Student: The target is a bacterial ribbon-helix-helix domain-containing protein. What surface does the nanobody cover?

Target: MCEFFVTADPILYESRTRSVRIHGVHTSIRLENFVWDTLAILAADENMTTNALIVQFHDEILHHRGDVQNFTSFLRVTCLRYLRRKCDQLEAARQAEGVMQAQMAPQKRTLQTTH

Starting nanobody: DVQLVESGGGLVQPGGSLRLSCAASGFSNNVFAMGWFRQAPGKEREFIGAIDVDIGSTFYAVSVKGRFTISRDNSKNTLYLQMNSLRPEDTAVYYCAAGSINSDTPEAYNYWGQGTLVTVSS

Here is the predicted structure of the unmutated complex.
């Protein structure tokens, strides 16, 4: 077992309940602090408040299914998808930088598909 | 703000093919799905197919499965709809849509293009 993972600060996975007003109705949402922090980052990237972002997601789900169930699961998964996309974007940018530097020292090993 | 612009519509013979494009600009980090819809005169907007923009998985309406294919450019700024074996009943205005959920329900999408007309007629 990796010591790094088991010694993580417990505050990251402690849950916190926040009240979010969705079209005038106060809704209690319980999520881990790490998930709240990630939602705030995503909202900031979109020039939105965290509450406004949550309302937008809620409306999409309501229109998709006619009700809203498993909303906290949706929010968690959406945070994971957002972080994965950011990782992929950073990896693509790093590879592009490597290609630019390789062009200065004319060697042709620029793209590799690895896991 | 996300803007979607469809192109590539036109007049085509039955059995023919067309490729529609949807150029996306101002794309937001909360868009995870894109879809194609169509609306024939006097009818409700009909789901064609959708794609998850990160994973690339697709699903299609039964009426077009095997004939239509959705794909994206590696740049992730353009969505395509390849339409093969076109029939007169495929005549419609075709719309591109974007949202956070891969849905067959048009109301679940937050962003829409203005549409491109496809006419299948001899």
């Amino acid at each position: 077992m990796c010591e790094f993972f088991v010694t993580a600060d417990p505050i990251l996975y402690e849950s916190r309940t926040r009240s979010v007003r969705i079209h005038g109705v106060h809704t209690s949402i319980r999520l881990e602090n790490f998930v709240w922090d990630t939602l705030a980052i995503l909202a900031a990237d979109e020039n939105m408040t965290t509450n406004a972002l949550i309302v937008q997601f809620h409306d999409e789900i309501l229109h998709h299914r006619g009700d809203v169930q498993n909303f906290t699961s949706f929010l968690r998964v959406t945070c994971l998808r957002y972080l994965r996309r950011k990782c992929d974007q950073l990896e693509a940018a790093r590879q592009a930088e490597g290609v630019m530097q390789a062009q200065m020292a004319p060697q042709k090993r620029t793209l590799q598909t690895t896991h | 703000d996300v803007q979607l612009v469809e192109s590539g519509g036109g007049l085509v013979q039955p059995g023919g093919s067309l490729r529609l494009s949807c150029a996306a600009s101002g794309f937001s980090n909360n868009v995870f799905a894109m879809g194609w819809f169509r609306q024939a005169p006097g009818k409700e907007r009909e789901f064609i197919g959708a794609i998850d923009v990160d994973i690339g998985s697709t699903f299609y309406a039964v009426s077009v499965k095997g004939r239509f294919t959705i794909s994206r450019d590696n740049s992730k700024n353009t969505l395509y709809l390849q339409m093969n074996s076109l029939r007169p009943e495929d005549t419609a205005v075709y719309y591109c849509a974007a949202g956070s959920i891969n849905s067959d329900t048009p109301e679940a999408y937050n962003y829409w293009g203005q549409g491109t007309l496809v006419t299948v007629s001899s």

Tutor: A largely helical one. The nanobody's first two binding loops, CDR1 and CDR2, meet target Glu46, Phe57 and a basic patch around Arg81 and Arg85. CDR3 lies over target Glu60, His63, His64 and nearby hydrophobic residues. Numbering is sequential along each chain. All structures and binding effects here are inferred by computation, not observed.

Student: Would you expect asparagine in place of binder Phe32, with arginine in place of Glu107, to destabilise the complex?

Tutor: Yes, it is predicted to be much less stable than with the starting nanobody, our reference. Phe32 rests against target Thr78, Arg81, Tyr82 and Arg85, and Glu107 against target His63. The replacements remove a ring and reverse a charge, and no reliable pose shows which matters.

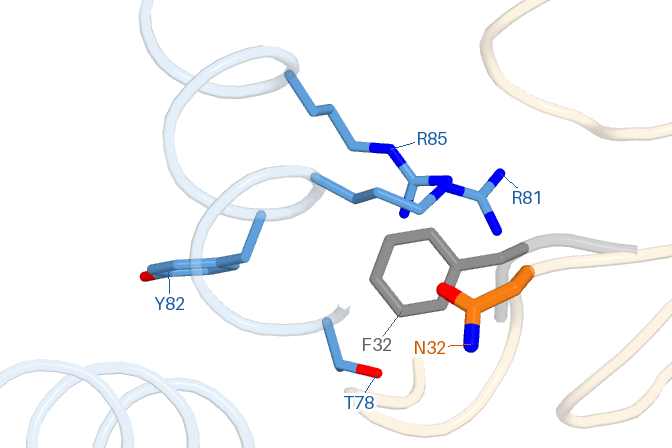
Asparagine in place of Phe32, overlaid on the reference pose, with the old side chain gray, the new one orange, and target Thr78, Arg81, Tyr82 and Arg85 blue. Here and below, any dashes link polar atoms that lie close in one sampled model; only those that persist from model to model count as bonds in the text.

Student: With tryptophan in place of Phe32 and phenylalanine in place of Ser100, is binding tightened or loosened?

Tutor: Greatly loosened, by the look of the prediction. Ser100 touches target Phe57 and hydrogen-bonds to Glu60 through both backbone and side chain. Phenylalanine lacks its hydroxyl, and both larger residues may crowd the interface.

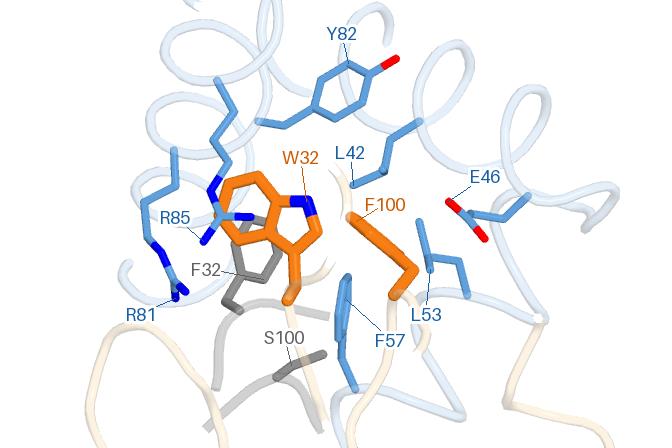
Tryptophan in place of Phe32 and phenylalanine in place of Ser100, near target Phe57, Arg81 and Tyr82.

Student: What verdict would you give methionine in place of Ser100, with glutamate in place of Asn110?

Tutor: Unfavourable; predicted binding drops sharply. Both original side chains hydrogen-bond to target Glu60. Methionine cannot donate such a bond, and glutamate may repel that acid.

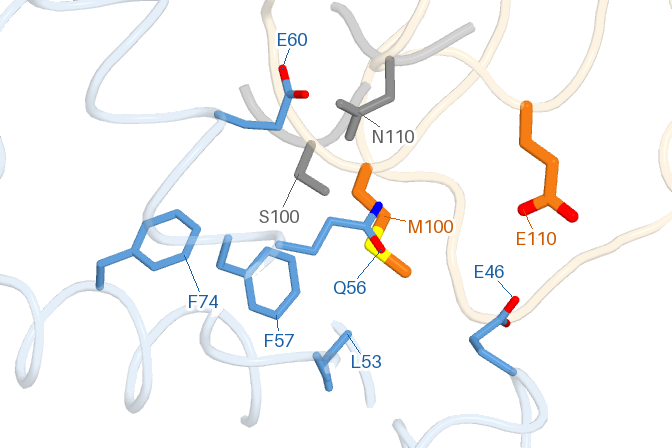
Methionine in place of Ser100 and glutamate in place of Asn110, near target Gln56, Phe57 and Glu60.

Student: Would tyrosine in place of Ala108 destabilise the complex?

Tutor: Yes, severely, according to the prediction. Ala108 sits against target His64. Tyrosine's placement is uncertain, but a site that suits a methyl group may have no room for a ring.

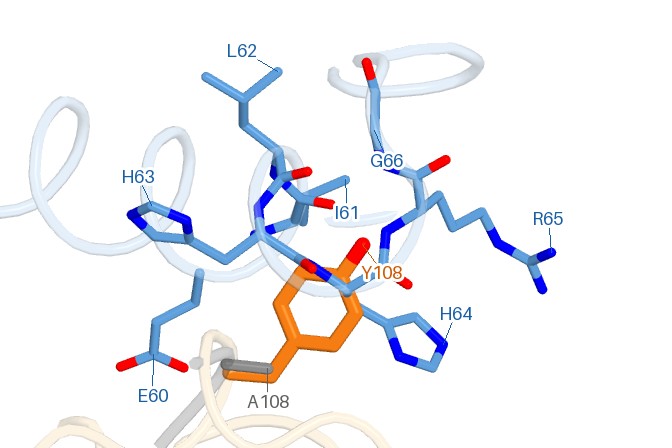
Tyrosine in place of Ala108, overlaid on the reference pose near target His63 and His64.

Student: Does arginine in place of Glu107, on its own, tighten or loosen binding?

Tutor: Modelled binding loosens greatly, so this replacement is harmful even with Phe32 intact. Glu107 lies against target His63, where a longer, positive side chain may fit poorly.

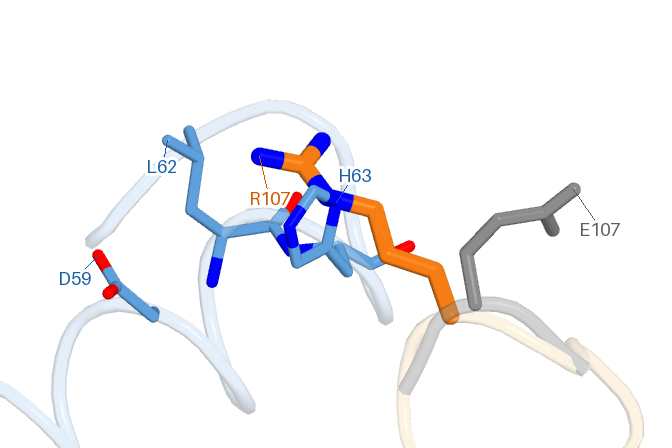
Arginine in place of Glu107, overlaid on the reference pose near target Asp59, Leu62 and His63.

Student: What is your verdict on leucine in place of Phe32, with threonine in place of Ser103?

Tutor: Unfavourable; computed binding falls steeply. Leucine stays hydrophobic but lacks phenylalanine's flat face. Ser103 hydrogen-bonds to target His64, and threonine's extra methyl could disturb that geometry. Either may be responsible.

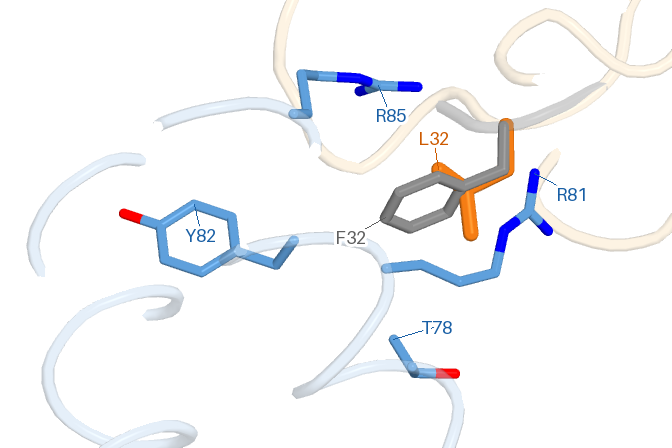
Leucine in place of Phe32, overlaid on the reference pose near target Thr78, Arg81, Tyr82 and Arg85.

Student: Would you expect asparagine in place of Phe32, with arginine in place of Asn110, to destabilise the complex?

Tutor: Yes, a large loss of stability is predicted. Small, polar asparagine probably cannot reproduce the ring's packing, and Asn110's bond to target Glu60 is also at stake. This design alone cannot separate the two.

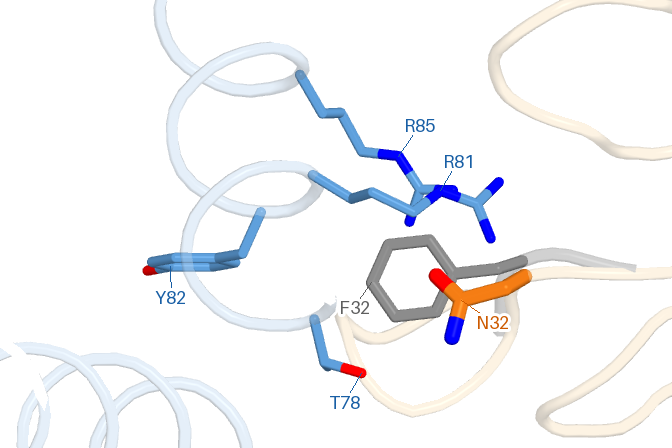
Asparagine in place of Phe32, set on the reference pose beside target Thr78, Arg81, Tyr82 and Arg85.

Student: With lysine in place of Ser28 and tyrosine in place of Phe32, is binding tightened or loosened?

Tutor: Loosened, the prediction suggests. Ser28 only grazes target Glu46 and Arg85. Lysine could repel that arginine, and tyrosine keeps the ring but needs room for a hydroxyl. Without a dependable pose, both explanations are tentative.

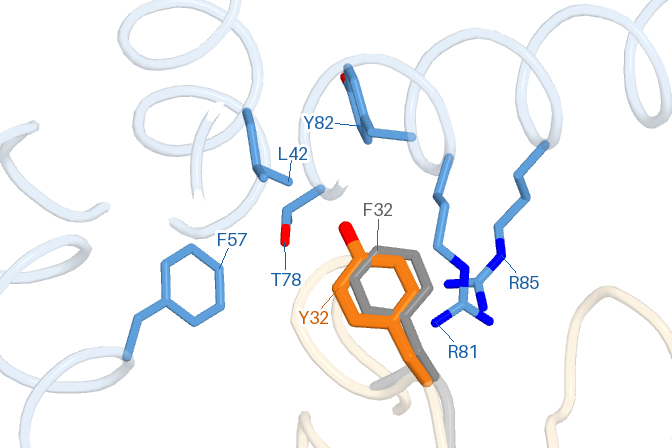
Tyrosine in place of Phe32, overlaid on the reference pose near target Thr78, Arg81 and Tyr82.

Student: How would you judge tyrosine in place of binder Val53, with serine in place of Gly99?

Tutor: Unfavourable; expected binding goes far down. Val53 hardly reaches target Arg85, and Gly99 just brushes target Glu60, so lost contacts explain little. Added bulk or altered loop shape might be the cause.

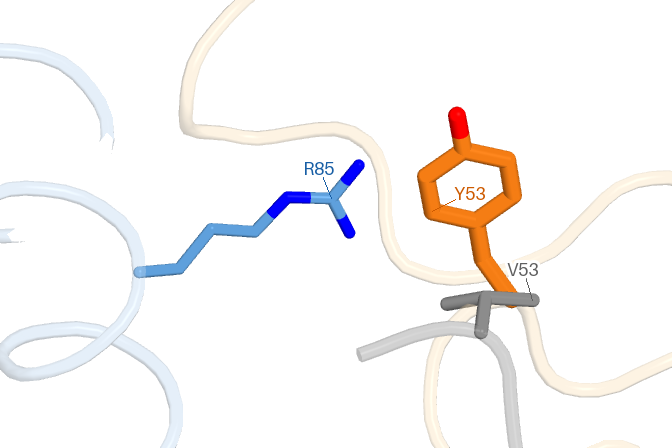
Tyrosine in place of Val53, near target Arg85.

Student: Would arginine in place of Asn110, by itself, destabilise the complex?

Tutor: No, the complex is predicted to be stabilised, and this design becomes the reference. Where asparagine bonds to target Glu60, arginine lies along target Gln56 and hydrogen-bonds to its backbone, probably helped by its reach. That points to Asn32 as the problem in their earlier pairing.

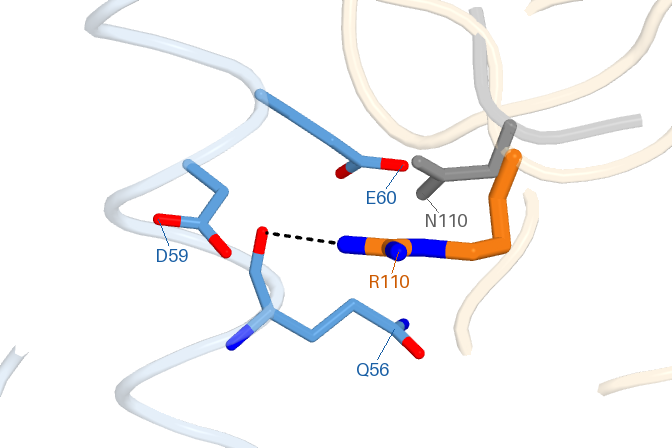
Arginine in place of Asn110, near target Gln56, Asp59 and Glu60.

Student: With proline in place of Ser28 and isoleucine in place of Gly99, does binding tighten or loosen?

Tutor: It loosens greatly in the prediction. In this reference, Ser28 hydrogen-bonds to target Glu46, which proline cannot do. Isoleucine may also be too bulky for glycine's spot near target Glu60.

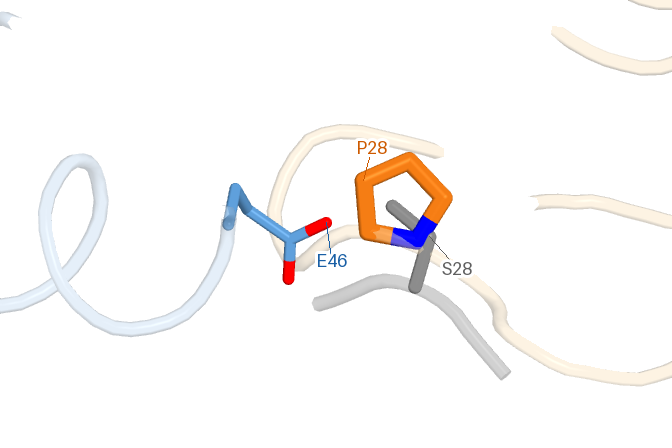
Proline in place of Ser28, overlaid on the reference pose near target Glu46.

Student: What verdict goes to serine in place of Phe32, with leucine in place of Asn102?

Tutor: Unfavourable; modelled binding is much weaker. Serine probably leaves a gap against target Thr78, Arg81 and Arg85. Asn102 only skims target His64, though it could matter for loop shape.

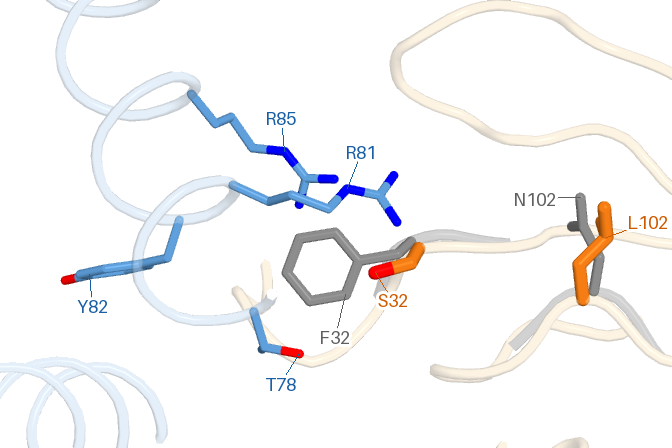
Serine in place of Phe32 and leucine in place of Asn102, overlaid on the reference pose with target Thr78, Arg81 and Arg85.

Student: Would tryptophan in place of Phe32, with asparagine in place of Gly99, destabilise the complex?

Tutor: Yes, strong destabilisation is expected. Tryptophan may overfill the site by target Thr78, while asparagine adds a side chain near target Glu60. Every design so far that replaces Gly99 fares badly, but always with another replacement present.

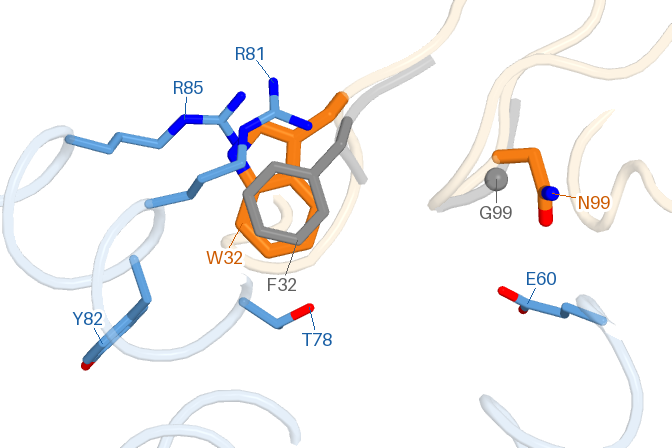
Tryptophan in place of Phe32 and asparagine in place of Gly99, near target Glu60, Thr78 and Arg81.

Student: With asparagine in place of Asp52 and isoleucine in place of Asp54, is binding tightened or loosened?

Tutor: Much loosened, as computed. Both CDR2 aspartates form salt bridges with target Arg81, and Asp54 also pairs with target Arg85. Neutral replacements give up that charge pairing, which plausibly explains the loss.

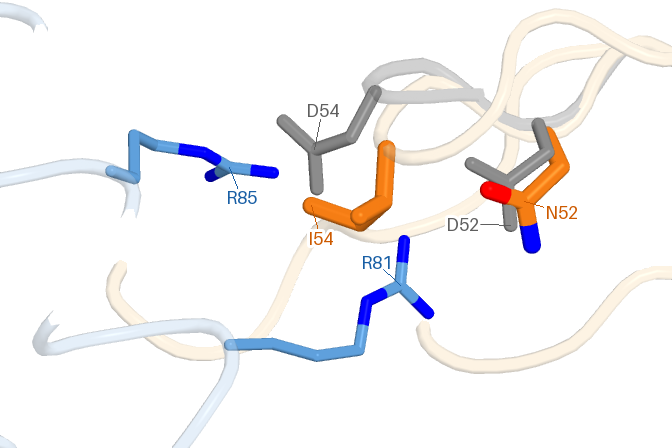
Asparagine in place of Asp52 and isoleucine in place of Asp54, overlaid on the reference pose near target Arg81 and Arg85.

Student: Your verdict on tryptophan in place of Asp54, with glutamine in place of Arg110?

Tutor: Unfavourable; predicted binding falls a long way. Tryptophan cannot form salt bridges with the target arginines, and the shorter glutamine may lose Arg110's hold on target Gln56.

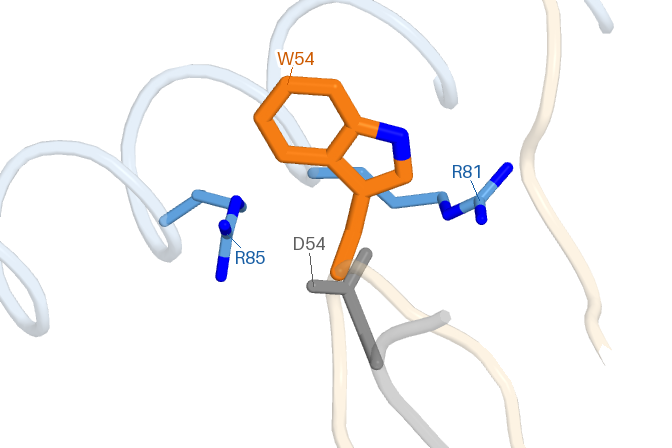
Tryptophan in place of Asp54, near target Arg81 and Arg85.

Student: Would you expect isoleucine in place of Asn30, with lysine in place of Thr105, to destabilise the complex?

Tutor: No, predicted stability rises, and both join Arg110 in the reference. Asn30 contacts target Glu46, Leu53 and Phe57; isoleucine keeps these and adds Leu42, seemingly suiting this mostly hydrophobic patch. Lys105 settles against target His64, which threonine scarcely reaches. Either replacement or both could supply the gain.

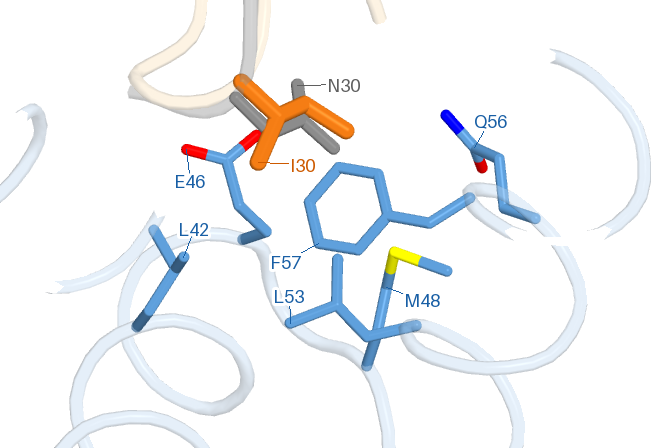
Isoleucine in place of Asn30, near target Leu42, Glu46, Leu53 and Phe57.

Student: With threonine in place of both Ser28 and Arg110, is binding tightened or loosened?

Tutor: Tightened, by the look of the prediction, so both are kept. In the reference, Arg110 touches target Gln56 and now forms a salt bridge with Glu60. Thr110 retains the Gln56 contact and hydrogen-bonds to Glu60, while Thr28 gives up serine's bond to target Glu46.

Elsewhere, binder Phe27 gains contact with target Glu46, Asn29 a backbone hydrogen bond to target Arg85, and Tyr111 a hydrogen bond to target Gln56. Asn29 loses its side-chain bond to Glu46, and Ile30 its contact with target Phe57. The benefit may come from this wider adjustment, and neither threonine can be credited alone.

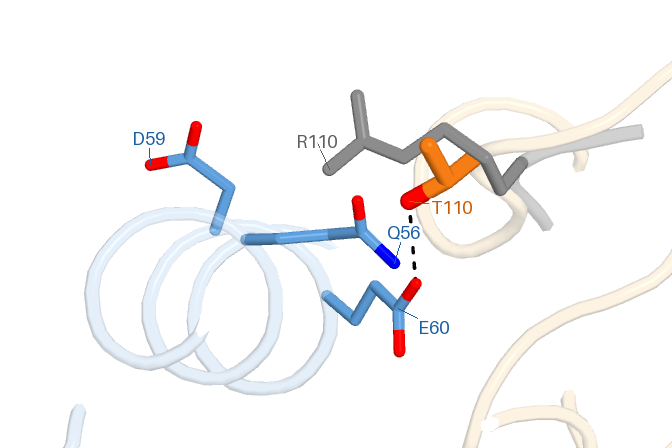
Threonine in place of Arg110, near target Gln56, Asp59 and Glu60.

Student: Which design comes out best overall?

Tutor: The one carrying Thr28, Ile30, Lys105 and Thr110. It has a confidently modelled interface and far better predicted binding than the start.

Its sequence: DVQLVESGGGLVQPGGSLRLSCAASGFTNIVFAMGWFRQAPGKEREFIGAIDVDIGSTFYAVSVKGRFTISRDNSKNTLYLQMNSLRPEDTAVYYCAAGSINSDKPEAYTYWGQGTLVTVSS

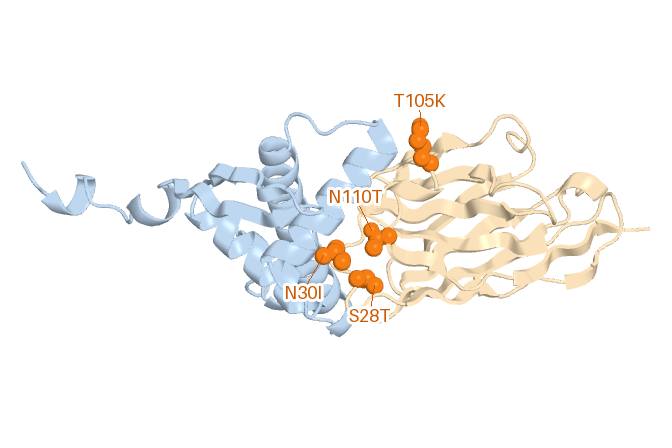
The whole final complex, with the target pale blue, the binder pale orange and side chains that differ from the start as orange spheres.

Student: So what does this target want from a binder?

Tutor: The predictions favour acids at binder positions 52 and 54, facing target Arg81 and Arg85, with phenylalanine at 32 against those arginines and Thr78. A hydrophobic residue at 30 appears to suit target Leu42 and Leu53.

In CDR3, they favour small hydrogen-bonding serines at 100 and 103, for target Glu60 and His64. Ile101, never varied, covers target Ile61 and Phe74, and Lys105 adds packing against His64. Position 110 does well with arginine or threonine, both of which reach target Gln56.

The clearest things to avoid are arginine at 107 and tyrosine at 108, each predicted to be very damaging alone. Replacing Phe32, enlarging Gly99 or Ser100, and neutralising the CDR2 acids also look unfavourable, though that evidence comes from paired replacements.